# Antibody Fv variants against a KTSC domain-containing protein

The target is a KTSC domain-containing protein from Salsuginibacillus.

Target sequence: MNQNYEPMGSSQIQEVKYDKRTRTLYVKMKNGKTYIHYDVPELEHVSLQSNSEQENYYLTHIYDSYRMRTIEP

Starting Fv, numbered sequentially along each chain: VH: EVQLVESGGGLVQPGGSLRLSCAASGFTFSVIIDHWVRQAPGKGLEWVAYINNYDGNAYYADSVKGRFTISADTSKNTAYLQMNSLRAEDTAVYYCARIVLTLGNPGQIHEYWGQGTLVTVSS VL: DIQMTQSPSSLSASVGDRVTITCRASQSISYALAWYQQKPGKAPKLLIYSADTLASGVPSRFSGSRSGTDFTLTISSLQPEDFATYYCQQRWRYSPYTFGQGTKVEIK

Here is the predicted structure of the unmutated complex.
């Protein structure tokens, strides 16, 4: 059962997508910017999605641990 | 201006306890990781512990696990290292460091260090 | 624990030299690697994070690179203020962080 109880009022993340085939994580921010992280294990994506504090998890476990590129809106 | 100031170091006998403080000033509200790194005289850097100030999770080096406790008081913008059952090999300069991670525009890592506080464990 | 093997332990160089320092991780850490500079009596200073991203305020003569589990810090043209000890640190999943043993860069 999925629950949307996240205290996400301060979160800057709008949407997270993961392409399992390419192992690529897309993190779309509320300001329209997208961060792209390469070679991200599927388990890391699962951990991100299941974490009640997604923004904190992303910043502390993913942001500076995987190669990153950005797409501007 | 962002500053980190360590305090609480000193001379203590083996088996004793000390509590180190790392007071921060000038920080904006953002996700903050506090960690402690020590350096024995003439030696390299050794990571000791960190705490994620957002969720309170803490992690420790095996050499200090069970004896040291890291904590933070976000209302005082201060991190602490409680050191119990001190041993001679814990003698070192203890640095606090803070990683400030922002998702603002753009997300950036900033890292700040104190100047260290000396802990001497000796009979 | 993830071990970081840093080499060389020391080197002598002249102003203007290109200096290369390497670290090897005992397992994959992706890009979770930082480089620090430390001068005697001072706290470490972050130079590079995410293996190849220059920290704010750090001169562009410093650069980092990754090839698998091998990481390199390069100083393209050594300056007098660059004589210091350099450390790599892995930050893989924040548990535990591990430093290399350090590389002392001395004036020739």
């Amino acid at each position: 059962m999925n629950q949307n109880y996240e205290p996400m009022g301060s979160s800057q993340i709008q949407e997270v997508k993961y392409d399992k085939r390419t192992r690529t994580l897309y993190v779309k921010m509320k300001n329209g910017k997208t961060y792209i992280h390469y070679d991200v294990p599927e388990l890391e994506h699962v951990s991100l999605q299941s974490n009640s504090e997604q923004e904190n998890y992303y910043l502390t476990h993913i942001y500076d641990s995987y190669r990153m590129r950005t797409i501007e809106p | 201006e962002v500053q980190l100031v360590e305090s609480g170091g000193g001379l203590v006998q083996p088996g004793g306890s000390l509590r180190l403080s790392c007071a921060a000033s000038g920080f904006t509200f953002s996700v903050i990781i506090d960690h402690w790194v020590r350096q024995a005289p003439g030696k390299g850097l050794e990571w000791v512990a960190y705490i994620n100030n957002y969720d309170g999770n803490a992690y420790y080096a095996d050499s200090v696990k069970g004896r040291f406790t890291i904590s933070a008081d976000t209302s005082k913008n201060t991190a602490y290292l409680q050191m119990n059952s001190l041993r001679a090999e814990d003698t070192a300069v203890y640095y606090c460091a803070r990683i400030v991670l922002t998702l603002g525009n753009p997300g950036q890592i900033h890292e700040y260090w104190g100047q260290g506080t000396l802990v001497t464990v000796s009979s | 624990d993830i071990q970081m093997t840093q080499s060389p332990s020391s080197l002598s160089a002249s102003v203007g030299d290109r200096v290369t320092i390497t670290c090897r991780a005992s397992q994959s850490i992706s890009y979770a690697l930082a480089w620090y500079q430390q001068k005697p009596g001072k706290a470490p200073k972050l130079l590079i994070y995410s293996a190849d991203t220059l920290a704010s305020g750090v001169p562009s003569r410093f650069s980092g690179s990754r090839s698998g589990t091998d990481f390199t810090l390069t100083i393209s043209s050594l300056q007098p203020e660059d004589f210091a000890t350099y450390y790599c640190q892995q930050r893989w999943r924040y548990s535990p962080y591990t430093f290399g043993q350090g590389t002392k860069v001395e004036i020739k």

All structures and outcomes here are predictions from a model, and none has been checked by experiment.

## Light-chain Y31R/R91I

Light-chain Y31R/R91I ranks far worse than the starting design, which remains the running best. Y31 pairs its backbone with target S65 and lies against target Y66 and R67, while R91 forms a salt bridge with target D64. The variant has no reliable pose. Placing a positive charge beside target R67 and removing the bridge could both contribute.

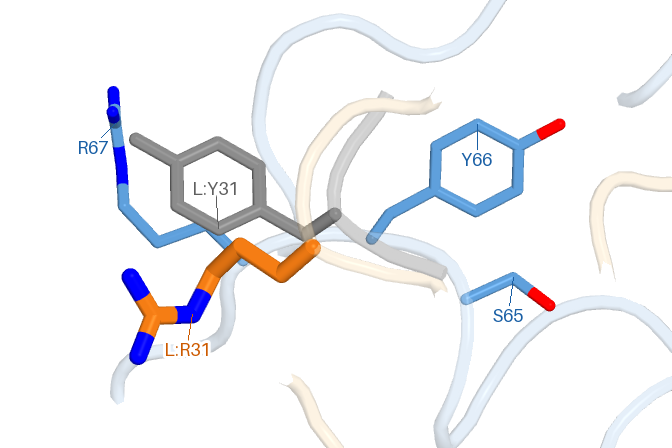
Light-chain Y31R with target S65, Y66 and R67, showing the old side chain in gray, the new one in orange and target residues in blue. In every panel, a dashed line is a polar contact in that particular model; the discussion ignores those that don't recur across predictions.

## Heavy-chain I33P/D55Y/P106V and light-chain S30K

Computed binding goes down with heavy-chain I33P/D55Y/P106V plus light-chain S30K. The original heavy-chain residues only graze the target, whereas S30 hydrogen-bonds to the backbone of target S65 and rests on target Y66. Adding one proline and removing another may reshape the loops, but the pose is too uncertain to tell.

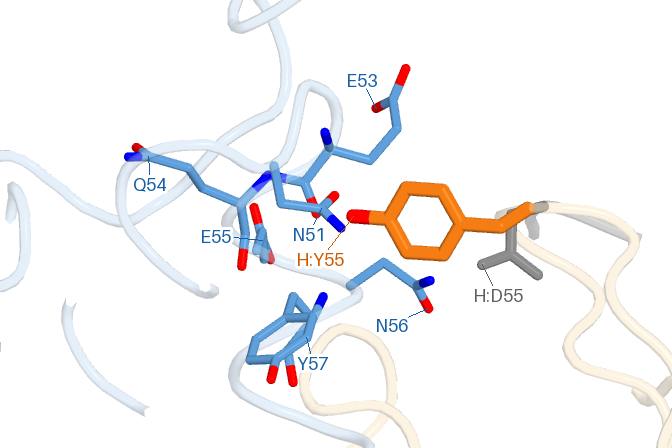
Heavy-chain D55Y, laid onto the earlier pose, near target E53, E55 and N56.

## Light-chain Y31K/Y94T

With light-chain Y31K/Y94T, computed binding goes down sharply. The replacements remove one ring from target Y66 and R67 and another from target H61, and no dependable pose emerges. Both variants with a positive charge at light-chain 31 fare badly, suggesting that tyrosine suits this spot, though neither isolates it.

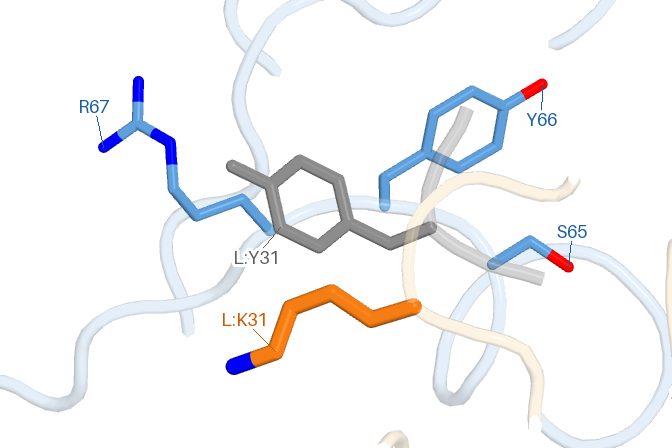
Light-chain Y31K beside target S65, Y66 and R67.

## Light-chain Y49P/S50Y

The light-chain Y49P/S50Y variant ranks worse. In the running best, framework Y49 brushes target D64, and S50 sits against that residue and hydrogen-bonds to its backbone. The variant cannot be placed with confidence; proline may distort the strand, or tyrosine may fail to reproduce serine's short-range bond.

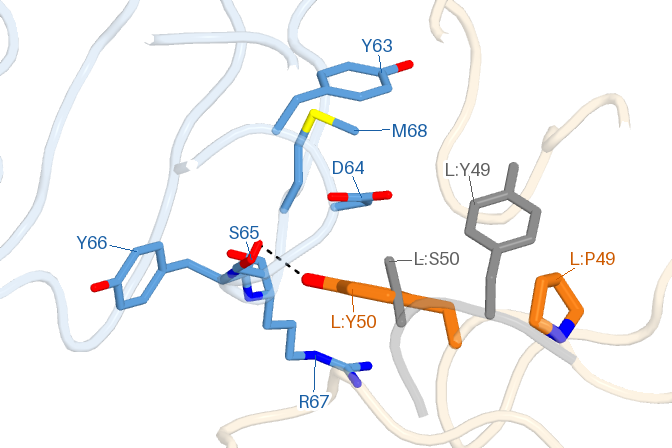
Light-chain Y49P/S50Y with target residues Y63 through M68.

## Heavy-chain Y54E/L101F and light-chain A32P/S50D

Heavy-chain Y54E/L101F with light-chain A32P/S50D ranks far worse. Originally, Y54 hydrogen-bonds to target E53, while L101, A32 and S50 touch target L59, S65 and D64, respectively. The new carboxylates might be repelled by target E53 and D64, but without a trustworthy pose the cause stays open.

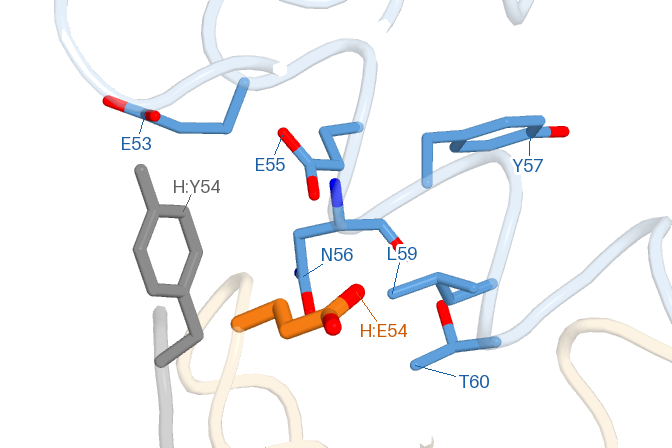
Heavy-chain Y54E, overlaid on the earlier pose, with target E53, N56 and L59.

## Heavy-chain I109H and light-chain R91Q

Computed binding holds about level with heavy-chain I109H and light-chain R91Q, and neither is kept. Q91 loses the arginine's salt bridge to target D64. However, H109 preserves the isoleucine's packing on that aspartate and adds a hydrogen bond to it, and light-chain S50 gains one too. These bonds may offset the lost bridge.

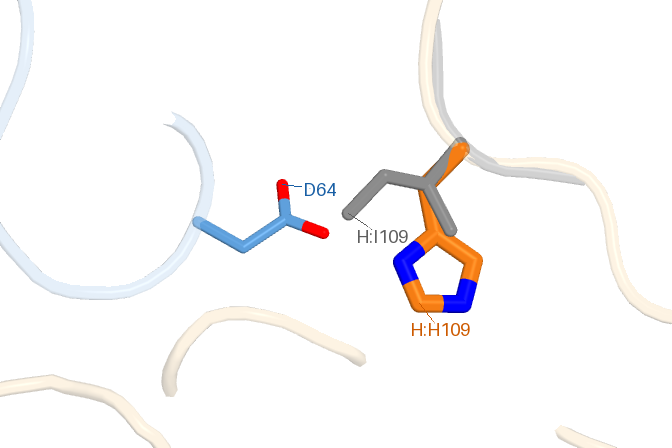
Heavy-chain I109H next to target D64.

## Light-chain A32T

On its own, light-chain A32T ranks worse. The alanine's methyl group rests on target S65, and the threonine variant gives no reliable pose. Threonine branches close to the backbone, which may fit poorly here.

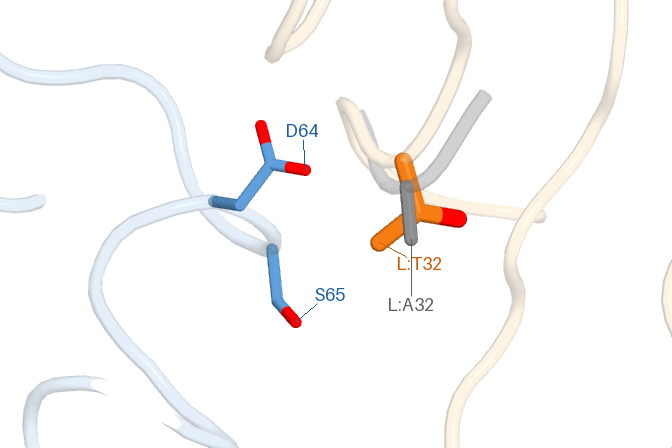
Light-chain A32T with target D64 and S65.

## Heavy-chain Y54S/I109H and light-chain A32K/R93K

Heavy-chain Y54S/I109H with light-chain A32K/R93K ranks about the same, so the starting design stays. S54 gives up the tyrosine's contacts with target E53 and N56, and H109 hardly reaches target D64. Meanwhile, K32 still touches target S65 and forms a salt bridge with D64, while K93 retains the bridge to target E44. Gains and losses plausibly cancel. Since lysine fits at light-chain 32, size alone seems not to explain the threonine result.

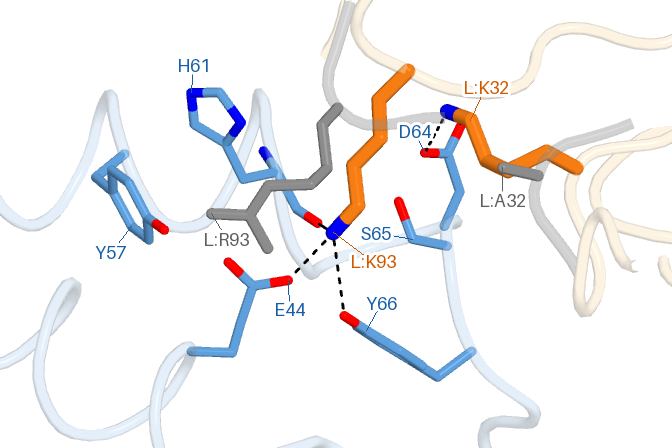
Light-chain A32K/R93K among target E44, H61, D64, S65 and Y66.

## Heavy-chain Y54F/L103D/G107Q and light-chain S50Q

Computed binding goes down for heavy-chain Y54F/L103D/G107Q with light-chain S50Q. Phenylalanine lacks the hydroxyl that bonds to target E53, and aspartate brings charge where leucine meets target M29, E55, Y58 and L59. The backbone bonds from G107 to target Y35 and Y63, and the S50 bond to target D64, may also suffer. The pose is unresolved, and no single replacement can be blamed.

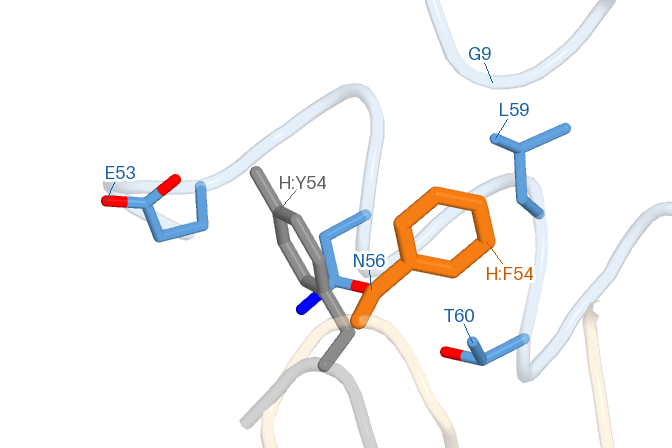
Heavy-chain Y54F near target E53, N56 and L59.

## Heavy-chain N105D and light-chain S30N

Heavy-chain N105D with light-chain S30N ranks better and becomes the running best. N105 only skims target N31 and K33, and D105 makes no lasting contact in this model. N30 lies against target S65 and Y66 but loses serine's hydrogen bond. These contacts do not explain the gain, although a negative charge near target K33 could help.

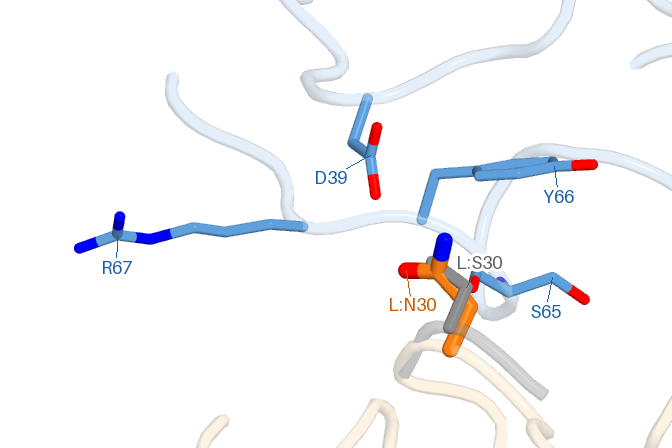
Light-chain S30N with target D39, S65, Y66 and R67.

## Light-chain S50H

Against the new running best, light-chain S50H ranks worse. Histidine trades serine's hydrogen bond to the backbone of target D64 for one to that of Y63, and touches target Y63, D64 and M68. Nearby, light-chain Y31 gains a bond to target R67 but comes off Y66. The broader contact apparently does not make up for disturbing the arrangement around serine.

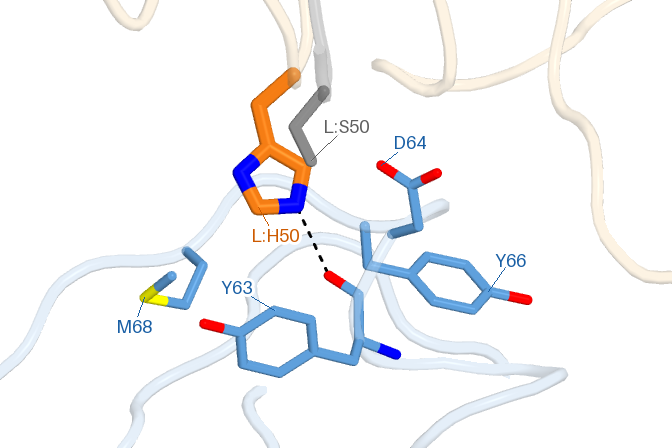
Light-chain S50H beside target Y63, D64, Y66 and M68.

## Light-chain N30Y

Computed binding goes up sharply with light-chain N30Y, which is carried forward. Where asparagine touches target S65 and Y66, tyrosine spans target P41 and Y66. Proline and tyrosine rings are good partners for an aromatic side chain, which probably helps.

Distant contacts change too and may contribute. Heavy-chain D55 gains a hydrogen bond to target N56, and the heavy-chain G104 backbone bonds to target N31 and E55, while heavy-chain L103 leaves target M29, Y58 and L59.

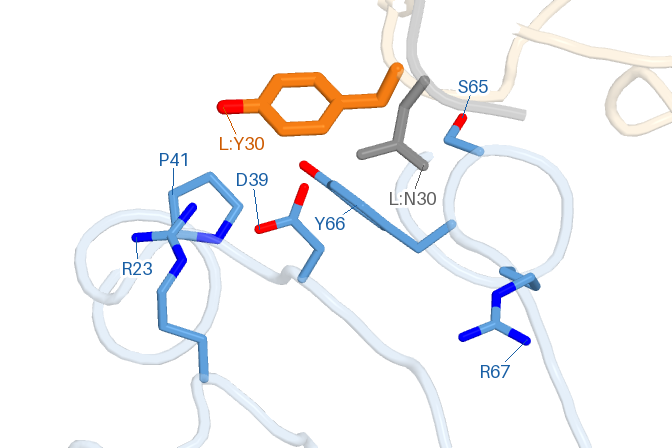
Light-chain N30Y with target D39, P41, S65 and Y66.

## Heavy-chain I33L/D105Y and light-chain S50V/Y94N

The variant carrying heavy-chain I33L/D105Y and light-chain S50V/Y94N ranks worse. In the running best, D105 now forms a salt bridge with target K33, which tyrosine cannot keep. V50 loses the bond to the backbone of target D64, N94 bonds to target H61 without the ring's packing, and L33 has no stable contact. The whole pose also moves, so the cost may be shared.

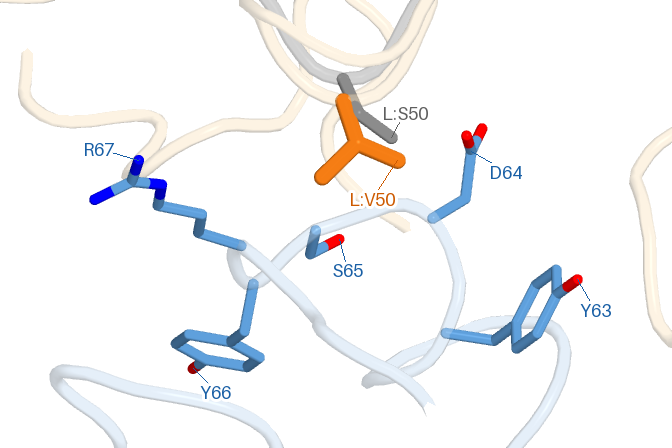
Light-chain S50V near target Y63, D64 and Y66.

## Heavy-chain L101Y/P106S/G107I and light-chain R93S

With heavy-chain L101Y/P106S/G107I and light-chain R93S, computed binding goes up, and all four replacements join the running best. I107 covers target Y35, Y58, L59 and Y63, largely the surface that P106 occupied and S106 vacates, and its backbone bonds to target Y35 and Y63. Y101 keeps the leucine's contact with target L59 and extends to T60.

S93 still touches target H61 but loses the salt bridge to target E44, and the bridge from heavy-chain D105 to target K33 also disappears. Better hydrophobic coverage may outweigh these losses, though no replacement is tested alone.

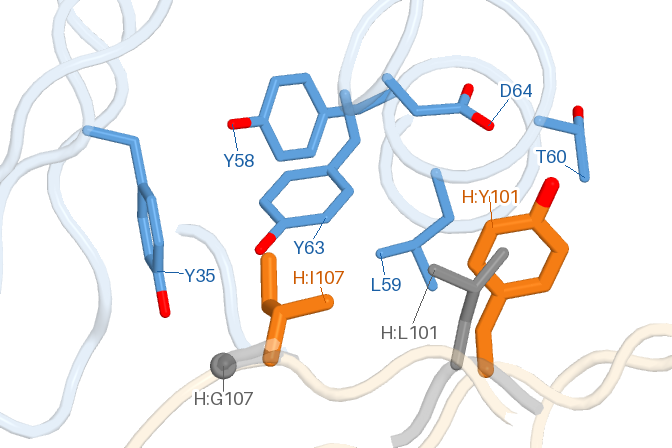
Heavy-chain L101Y/G107I with target Y35, Y58, L59, T60 and Y63.

## Heavy-chain F29N/R98T/I107M and light-chain R91N

Heavy-chain F29N/R98T/I107M plus light-chain R91N ranks far worse. Of the residues replaced, only I107 engages the target substantially, and flexible methionine may fill its aromatic patch less well. F29, R98 and R91 have little or no target contact in the running best but could support the loops. No credible pose is available to separate these explanations.

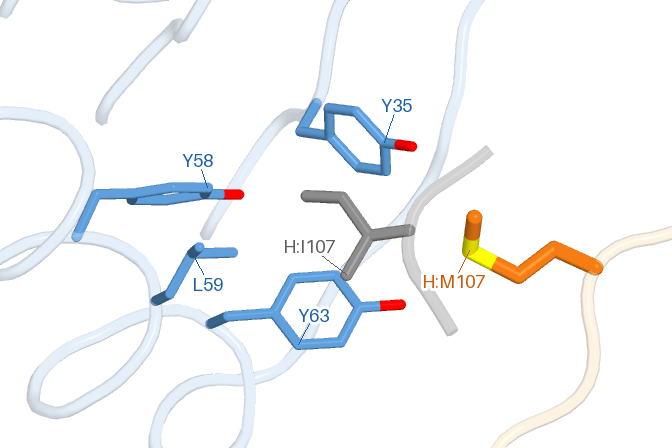
Heavy-chain I107M, laid onto the earlier pose, among target Y35, Y58, L59 and Y63.

## Light-chain I29V

Light-chain I29V leaves computed binding essentially unchanged and is not adopted. Both side chains only graze target S65, so trimming a carbon probably matters little. A new contact between heavy-chain F27 and target N4 brings no evident benefit.

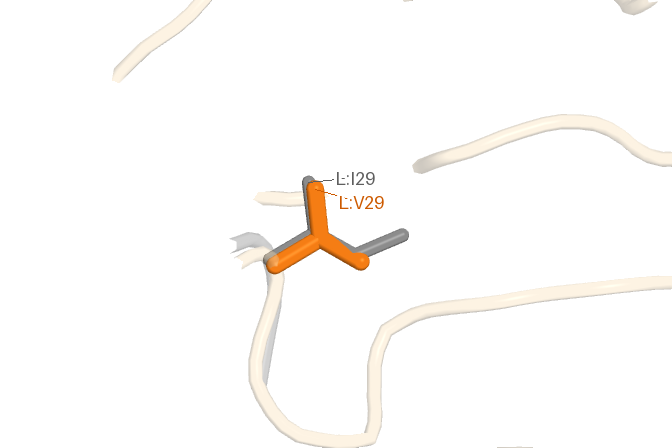
Light-chain I29V, with no target residue close enough to draw.

## Heavy-chain L103I

Heavy-chain L103I ranks about level with the running best, which keeps its leucine. Isoleucine retains the contacts with target E55 and L59 and adds target Q12 and M29. Either hydrophobic isomer appears to serve, and extra contacts need not improve the ranking.

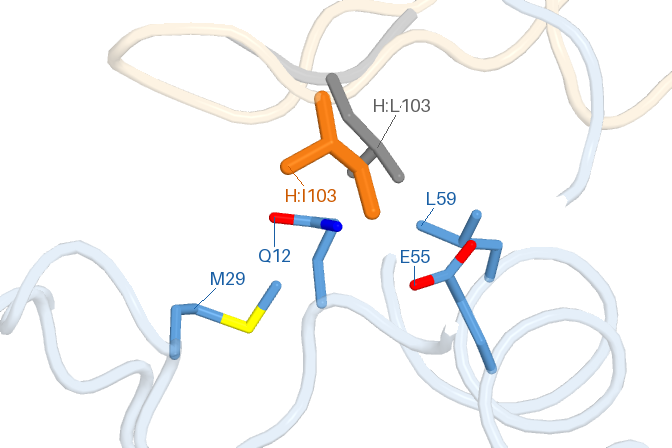
Heavy-chain L103I with target Q12, M29, E55 and L59.

## The resulting design

The overall best carries heavy-chain L101Y/N105D/P106S/G107I and light-chain S30Y/R93S. It ranks far better than the start, and its interface is predicted with confidence.

Final sequence: VH: EVQLVESGGGLVQPGGSLRLSCAASGFTFSVIIDHWVRQAPGKGLEWVAYINNYDGNAYYADSVKGRFTISADTSKNTAYLQMNSLRAEDTAVYYCARIVYTLGDSIQIHEYWGQGTLVTVSS VL: DIQMTQSPSSLSASVGDRVTITCRASQSIYYALAWYQQKPGKAPKLLIYSADTLASGVPSRFSGSRSGTDFTLTISSLQPEDFATYYCQQRWSYSPYTFGQGTKVEIK

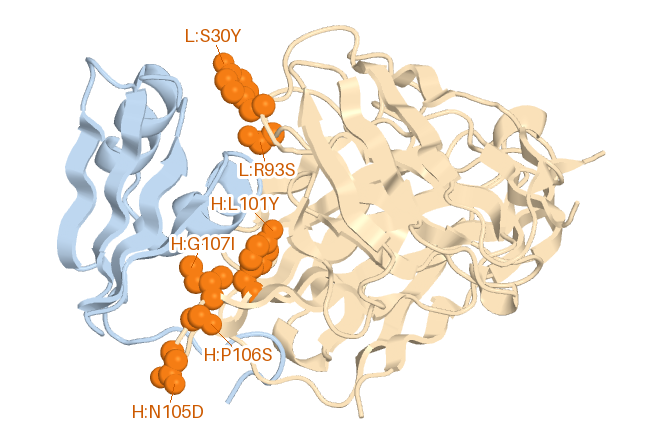
The whole final complex, with the target in pale blue, the binder in pale orange and side chains that differ from the start as orange spheres.

## What this target wants from a binder

The predictions favor hydrophobic coverage of target Y35, Y58, L59 and Y63 by the third heavy-chain binding loop: isoleucine at 107 with its backbone hydrogen bonds intact, tyrosine at 101, and leucine or isoleucine at 103. The first two are supported only as part of a combined variant. Heavy-chain N52, Y54 and D55 add hydrogen bonds around target E53 and N56, although Y54 can be lost without clear cost alongside other replacements.

The clearest single preference is tyrosine at light-chain 30, against target P41 and Y66. The models also favor keeping light-chain Y31 along target S65 to R67, A32 beside target S65, and the small polar S50 at the backbone of target D64. Salt bridges appear less important, since the final design has none.

The predictions argue directly against light-chain A32T and S50H, and every variant that replaces light-chain S50 ranks worse. Combined variants also caution, less specifically, against positive charge at light-chain 31, acidic residues at heavy-chain 54 or 103, and new prolines in or beside the binding loops.